Scientist: The target is a LysM domain-containing protein from Bacillota.

Target sequence: MGGVTDGFDYVTQEGDTFDMLALDAYNDEFRAEEIIRANPRYAGVVIFDAGVALRIPYLETAAPETLPPWKR

Starting nanobody, numbered sequentially: QVQLVESGGGSAQPGGSLRLSCAVSGSLFGLVQMGWFRQAPGKQRELVARISRRFDLINYADSVKGRFTISRDNGWNTVYLQSNSLKPEDSAVYYCNVKRRDYSTGGFEDYWGQGTQVTVSS

Structure prediction before any mutation:
């Protein structure tokens, strides 16, 4: 795989999902597609087993003026 | 079910410190993040500090950076907020929060404690 995505590697734990990882990494579960895009071979996985290596991309800085509405 | 019990609130002088604790019981499977929020009278509940389960990533509200420290025990059964250099504007009810994946609905559930009052005299 020739793509160079700035980010870090992570090995899944049992029960991980892309939206959990997005919430964990970005505080935004709606950014799960960024992780999916970085790991296309696993795009069909709904719930991970333990031991799957994923690339978690760093996202370009948005200037968050506010927290999500439920976090204000 | 997850239950949260806060403790350690009380009164402090400006410049003082308080250590808040939150005891977490119940299933930790699917735990995503834990944190502290606060709400002063007439204001919206606001994030104070958050720590993520998978990456131990910590975020603080700008108003508390450098003064407050979130931490947890190894088993994620207790989360702490060390609140230093307290100011009158830190007075609020402080709530512990846990966010967990709800695999039956495909969404997330927030669990909240009952809150602990922090009052910093002016």

All structures and changes in binding here are computed, not measured.

The first mutant changes the binder's Ser52 to Arg. The serine hydrogen-bonds to the target's Asp24 and rests against it. Is predicted binding up, down or flat?

Colleague: Down. Arg52 reaches the target's Asp24 backbone and Asn27, but the binder shifts, and its Val32, Gln33 and Arg50 each lose a contact. Arginine is probably too long for this spot.

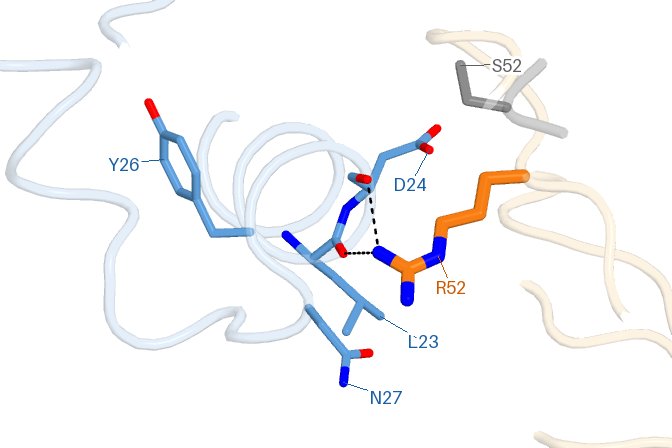
Ser52 to Arg near the target's Asp24 and Asn27, with the old side chain gray, the new one orange and target residues blue. Each close-up shows one of several predicted models, with close polar atoms joined by dashes; the text goes by what most predictions agree on, which may be fewer bonds.

Scientist: Next come the binder's Gly30 to Ala and Arg54 to Ser. Gly30 grazes the target's Met20, while Arg54 forms a salt bridge with Asp16 and touches Tyr10, Gln13 and Asp24. Does the pair strengthen the modelled hold?

Colleague: No, predicted binding gets weaker. Ala30 still only grazes Met20. Ser54 hydrogen-bonds to Tyr10 and Asp24, but the salt bridge is gone. That loss may matter, though the two changes can't be separated.

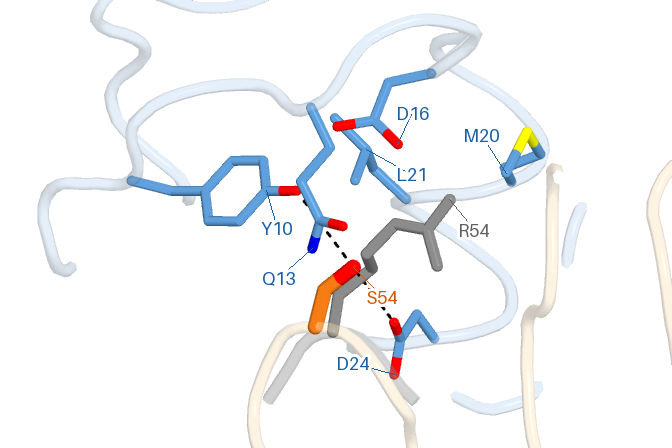
Arg54 to Ser, with the target's Tyr10, Asp16 and Asp24.

Scientist: Take the binder's Arg101 to Gln with Phe108 to Asp. Arg101 pairs with the target's Asp19, hydrogen-bonds to Thr17 and touches Met20. Phe108 lies against Asp19, Met20, Leu23 and Glu29. Tighter, looser or the same?

Colleague: Far looser in the prediction, with no reliable binding arrangement. Together the changes remove a positive charge and an aromatic ring and put an acid near two target acids, so repulsion is plausible.

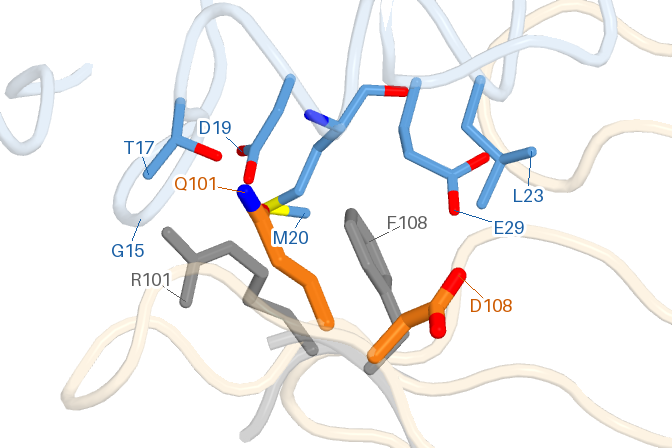
Arg101 to Gln and Phe108 to Asp, laid onto the earlier design's pose near the target's Asp19, Met20 and Glu29.

Scientist: The binder's Phe55 sits against the target's Phe8, Tyr10, Asp24 and Ala25. How does Phe55 to Leu alter the interaction?

Colleague: The predicted interaction is enhanced, and this mutant becomes the incumbent. Leu55 keeps those partners and adds a backbone hydrogen bond to Asp24, while the binder's Arg54 gains a bond to Gln13. A smaller hydrophobic side chain may let this CDR2 loop settle more snugly.

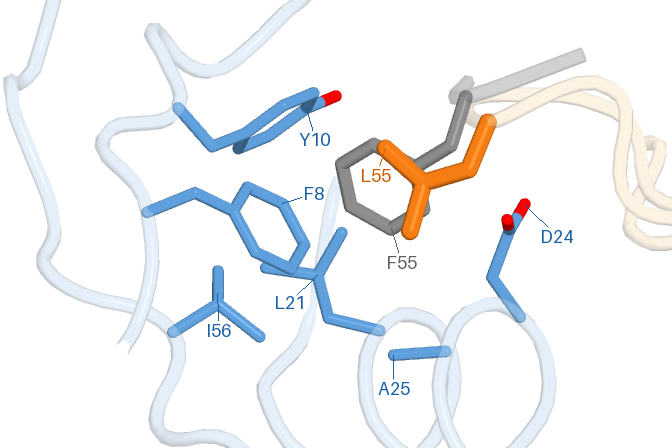
Phe55 to Leu, with the target's Phe8, Tyr10, Asp24 and Ala25.

Scientist: In CDR1, the binder's Phe29 leans on the target's Glu14 and Gly15. Do you think Phe29 to Trp pushes affinity up or down?

Colleague: Neither, by the prediction, so the incumbent stays. Trp29 touches the same residues, and the binder's Arg101 loses its bond to the target's Thr17. The larger ring seems to find nothing extra to grip.

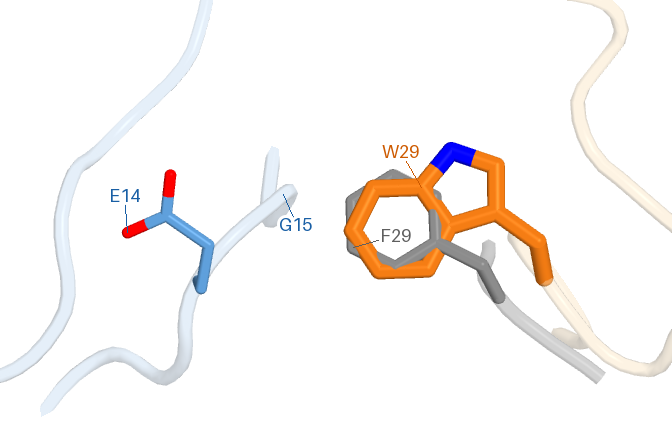
Phe29 to Trp beside the target's Glu14 and Gly15.

Scientist: Would the binder's Leu57 to Asp with Ile58 to Leu be worth keeping? Leu57 covers the target's Ala25, and Ile58 has no lasting contact.

Colleague: No, predicted binding declines sharply, and no dependable pose emerges. An acid is probably a poor cover for Ala25, especially with the target's Asp24 next door, but the change at 58 could contribute.

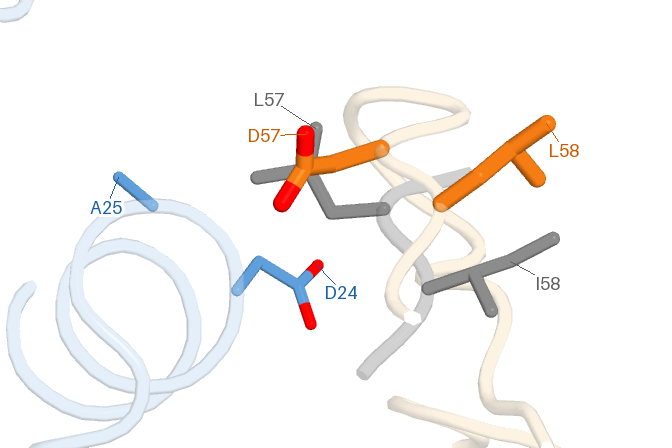
Leu57 to Asp and Ile58 to Leu, with the target's Asp24 and Ala25.

Scientist: Back to the binder's Ser52, bonded to the target's Asp24. Is binding up, down or flat after Ser52 to Thr?

Colleague: Up, as modelled, and it joins Leu55 in the incumbent. Thr52 keeps the hydrogen bond. The binder moves, its Arg53 loses a backbone bond to Asp24, and its Arg54 reaches the target's Leu21. Threonine's extra methyl may steady the hydroxyl without adding much bulk.

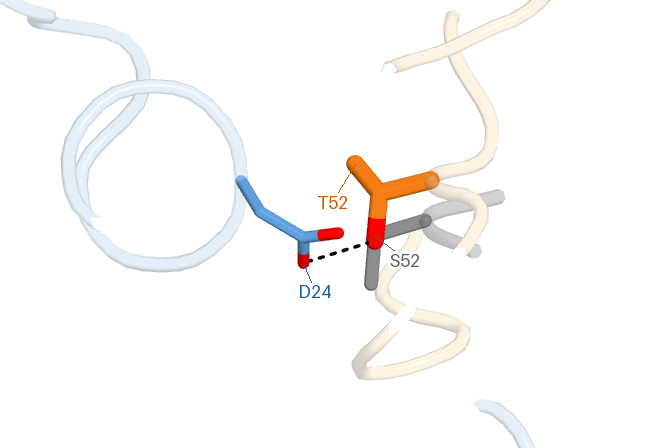
Ser52 to Thr at the target's Asp24.

Scientist: The binder's Gly30 only brushes the target's Met20. Does Gly30 to Leu strengthen the hold?

Colleague: No, predicted binding gets much weaker. Leu30 finds no stable contact, the pose moves, and the binder's Thr52 loses its bond to the target's Asp24. The loop may need glycine's small size or backbone freedom.

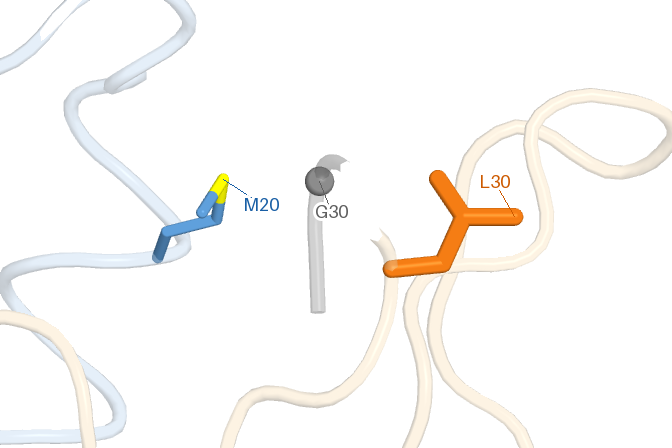
Gly30 to Leu near the target's Met20.

Scientist: The binder's Arg54 now touches the target's Tyr10, Gln13 and Leu21, pairs with Asp16 and makes a backbone bond to Asp24. What is your verdict on Arg54 to Phe?

Colleague: Much looser, according to the prediction. Phe54 keeps the backbone bond and lies against Tyr10, Asp16, Met20, Leu21 and Asp24, in a shifted pose. That broad contact apparently can't replace the salt bridge.

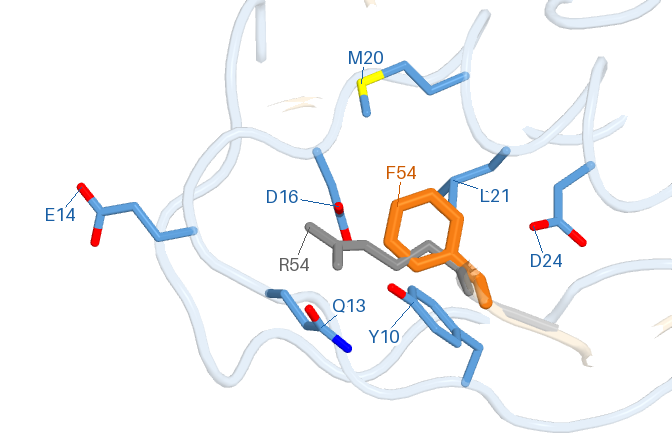
Arg54 to Phe among the target's Tyr10, Asp16, Met20 and Leu21.

Scientist: In CDR3, the binder's Lys99 rests on the target's Leu23. What does Lys99 to Gly do to the interaction?

Colleague: The computed interaction is greatly diminished. The binder repositions, with its Gly99 skimming the target's Trp70 and its Asp110 settling against that ring. Lysine's long carbon chain may help cover Leu23, or glycine may loosen the loop.

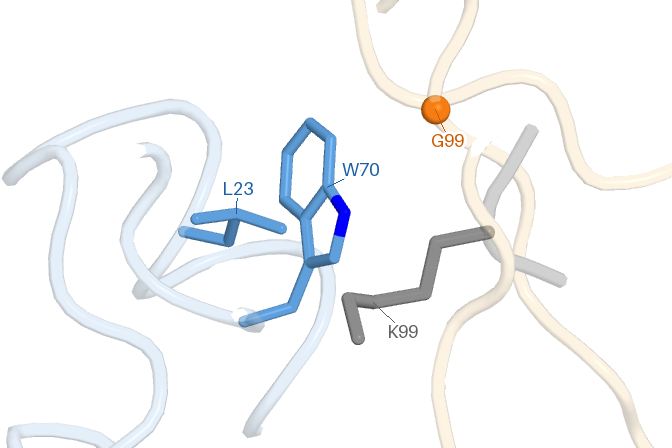
Lys99 to Gly, with the target's Leu23 and Trp70.

Scientist: The binder's Tyr103 touches the target's Gly15 and Ile47 and hydrogen-bonds to the Gly15 backbone. Which way would you expect Tyr103 to Phe to push affinity?

Colleague: Down, and predicted to fall a long way. Phe103 keeps Ile47 but trades Gly15 for Met20. The pose shifts, and the binder's Arg54 no longer lies against the target's Tyr10 and Gln13. Only a hydroxyl is removed, so its hydrogen bond probably anchors the ring.

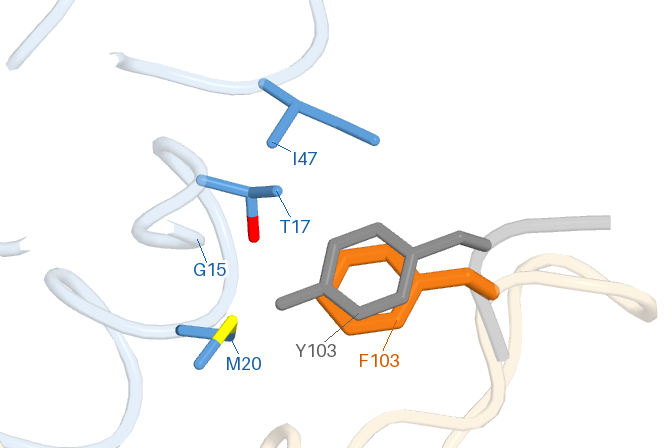
Tyr103 to Phe, with the target's Gly15, Met20 and Ile47.

Scientist: Are the binder's Gln33 to Ile and Arg100 to Met worth adopting? Gln33 now just grazes the target's Leu23 and Asn27, and Arg100 has no persistent contact.

Colleague: Yes, predicted binding improves, and both enter the incumbent. Ile33 packs against Leu23, while Met100 stays out of steady contact. The binder's Arg53 also regains its backbone bond to the target's Asp24. Hydrophobic contact with Leu23 is a plausible reason, but neither change appears alone.

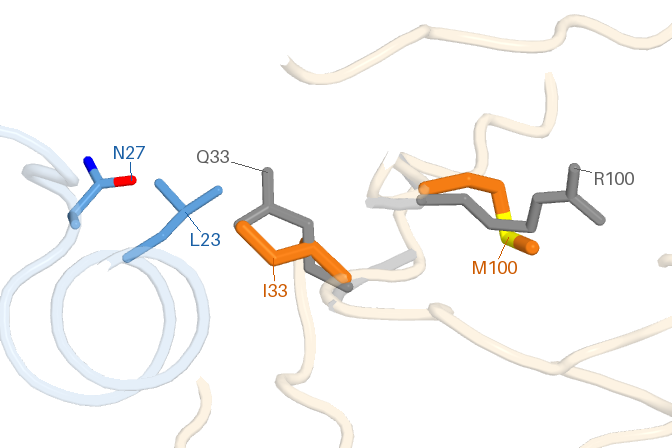
Gln33 to Ile and Arg100 to Met, with the target's Leu23 and Asn27.

Scientist: In this incumbent, the binder's Arg54 still pairs with the target's Asp16 and touches Tyr10, Gln13 and Asp24. Up, down or flat for Arg54 to Phe here?

Colleague: Far down again in the prediction. The ring finds the same partners as before, and the binder's Leu55 comes off Tyr10. The repeat supports a need for positive charge beside Asp16.

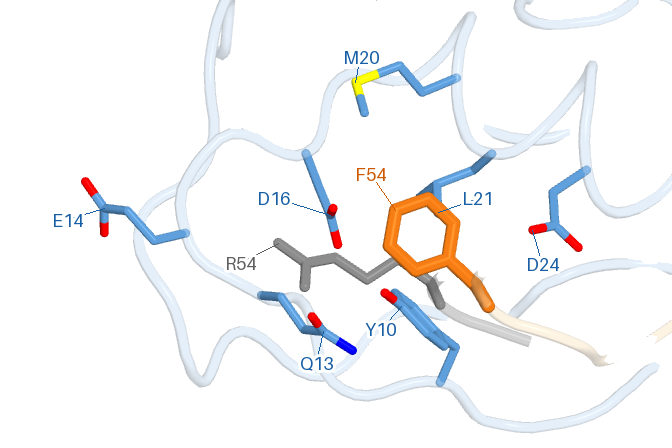
Arg54 to Phe, with the target's Tyr10, Gln13 and Asp16.

Scientist: The binder's Thr52 hydrogen-bonds to the target's Asp24. Does Thr52 to His strengthen binding?

Colleague: No, it is predicted to be far weaker, with no trustworthy pose. Histidine can donate a hydrogen bond, but like arginine it is probably too bulky here.

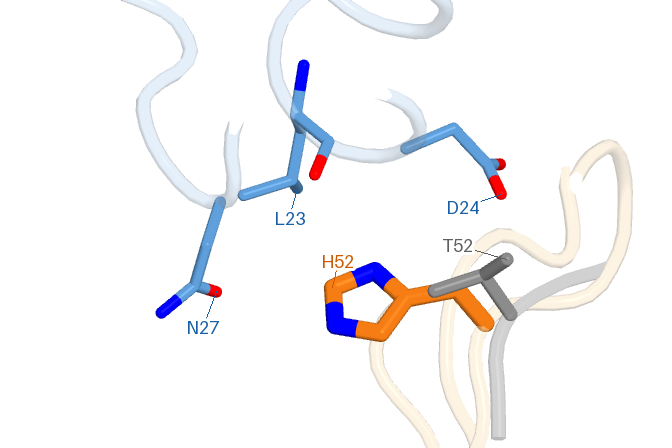
Thr52 to His near the target's Leu23, Asp24 and Asn27.

Scientist: And the binder's Thr52 to Gly, at that same Asp24 contact? Tighter, looser or the same?

Colleague: Looser, as computed. Gly52 hardly reaches Asp24, and the binder's Phe29 leaves the target's Glu14 and Gly15. Being small is apparently not enough, and the hydroxyl seems to count too.

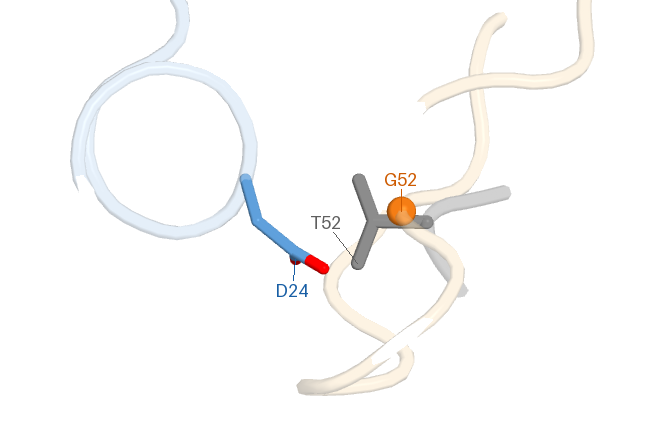
Thr52 to Gly at the target's Asp24.

Scientist: How do the binder's Arg53 to Gly and Arg54 to Ile alter things? Both arginines make backbone bonds to the target's Asp24, and Arg54 also engages Tyr10, Gln13 and Asp16.

Colleague: The predicted interaction is diminished. Both backbone bonds survive a shift in pose, and Ile54 meets the target's Tyr10, Met20, Leu21 and Asp24. The missing salt bridge fits the other results at 54, although Gly53 may share the blame.

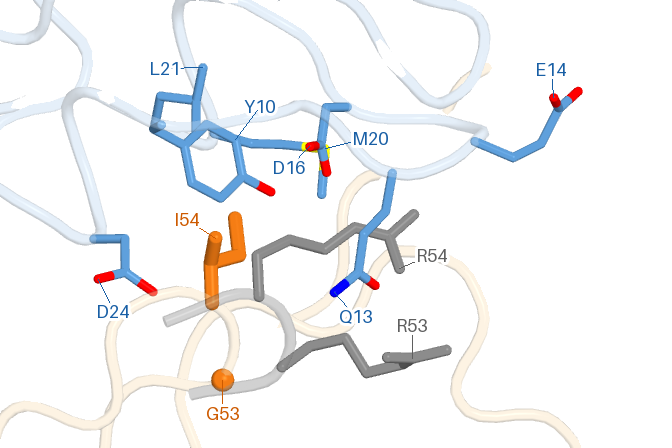
Arg53 to Gly and Arg54 to Ile, with the target's Tyr10, Asp16 and Asp24.

Scientist: The binder's Val32 nestles against the target's Met20 and Leu23. In your view, does Val32 to Tyr raise or lower affinity?

Colleague: It lowers predicted affinity greatly. Tyr32 bonds to the Met20 backbone and touches Asp24, but leaves Leu23. The binder shifts, losing its Phe29 contacts and Arg53 backbone bond. The ring is probably too large to fit against this helix.

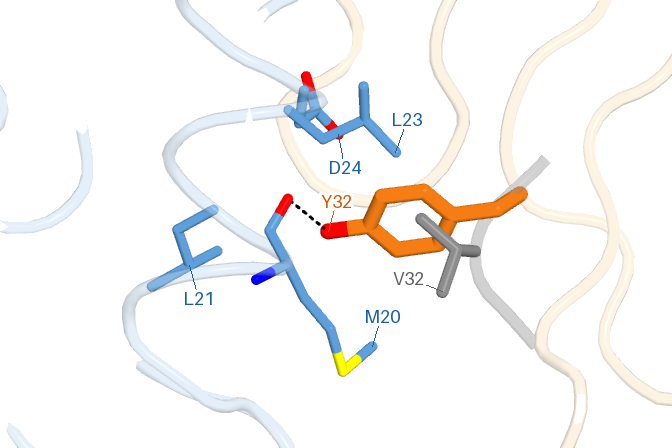
Val32 to Tyr, with the target's Met20, Leu23 and Asp24.

Scientist: The binder's Ile33 and Leu57 contact the target's Leu23 and Ala25, respectively. Would Ile33 to Leu with Leu57 to Ile be worth keeping?

Colleague: Not especially. Predicted binding barely changes, so the incumbent stands. Leu33 only brushes Leu23, while Ile57 still covers Ala25. Both swaps preserve size and hydrophobicity, which may explain the tolerance.

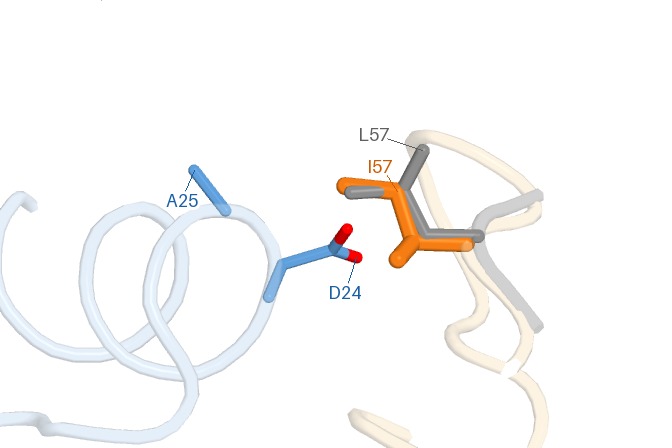
Leu57 to Ile beside the target's Asp24 and Ala25.

Scientist: Consider the binder's Val32 to Thr and Arg53 to Trp. Val32 touches the target's Met20 and Leu23, and Arg53 has its backbone bond to Asp24. Up, down or flat?

Colleague: Down, in the prediction. Thr32 keeps both contacts, but Trp53 loses the bond and scarcely meets Asp24. Either that loss or a polar group against a hydrophobic patch could be responsible.

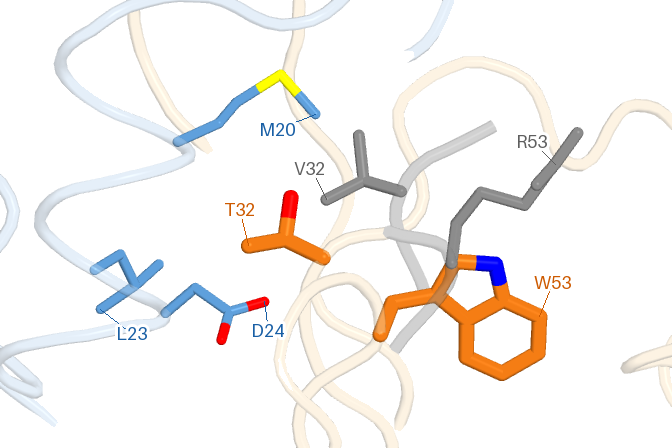
Val32 to Thr and Arg53 to Trp, with the target's Met20, Leu23 and Asp24.

Scientist: Which design comes out best overall?

Colleague: The incumbent carrying Gln33 to Ile, Ser52 to Thr, Phe55 to Leu and Arg100 to Met. It is predicted to bind far better than the starting nanobody, with a confidently modelled interface.

Its sequence is: QVQLVESGGGSAQPGGSLRLSCAVSGSLFGLVIMGWFRQAPGKQRELVARITRRLDLINYADSVKGRFTISRDNGWNTVYLQSNSLKPEDSAVYYCNVKMRDYSTGGFEDYWGQGTQVTVSS

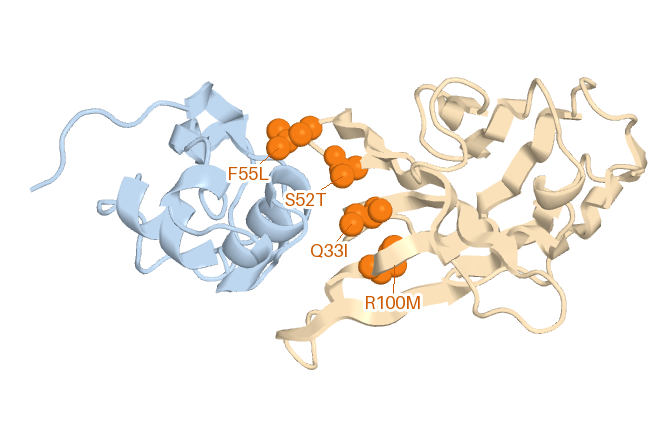
The final complex, with the target pale blue, the binder pale orange and the side chains that differ from the start as orange spheres.

Scientist: So what does this target want from a binder?

Colleague: The predictions favor polar partners for its acids. That means the binder's Thr52 and neighboring backbone at the target's Asp24, Arg54 at Asp16, and probably Arg101 at Asp19. The binder's Tyr103 should keep its hydroxyl for the target's Gly15 backbone.

They also favor compact hydrophobic side chains: the binder's Val32 and Ile33 over the target's Met20 and Leu23, Leu55 against Phe8 and Tyr10, and Leu or Ile at 57 over Ala25. The binder's Lys99 is best retained, as probably is Phe108, and its position 29 accepts Phe or Trp.

They disfavor bulk at binder positions 30, 32 and 52, and uncharged replacements at 54. Acids at 57 and 108 also look risky on this acidic surface, though each appears only alongside another change.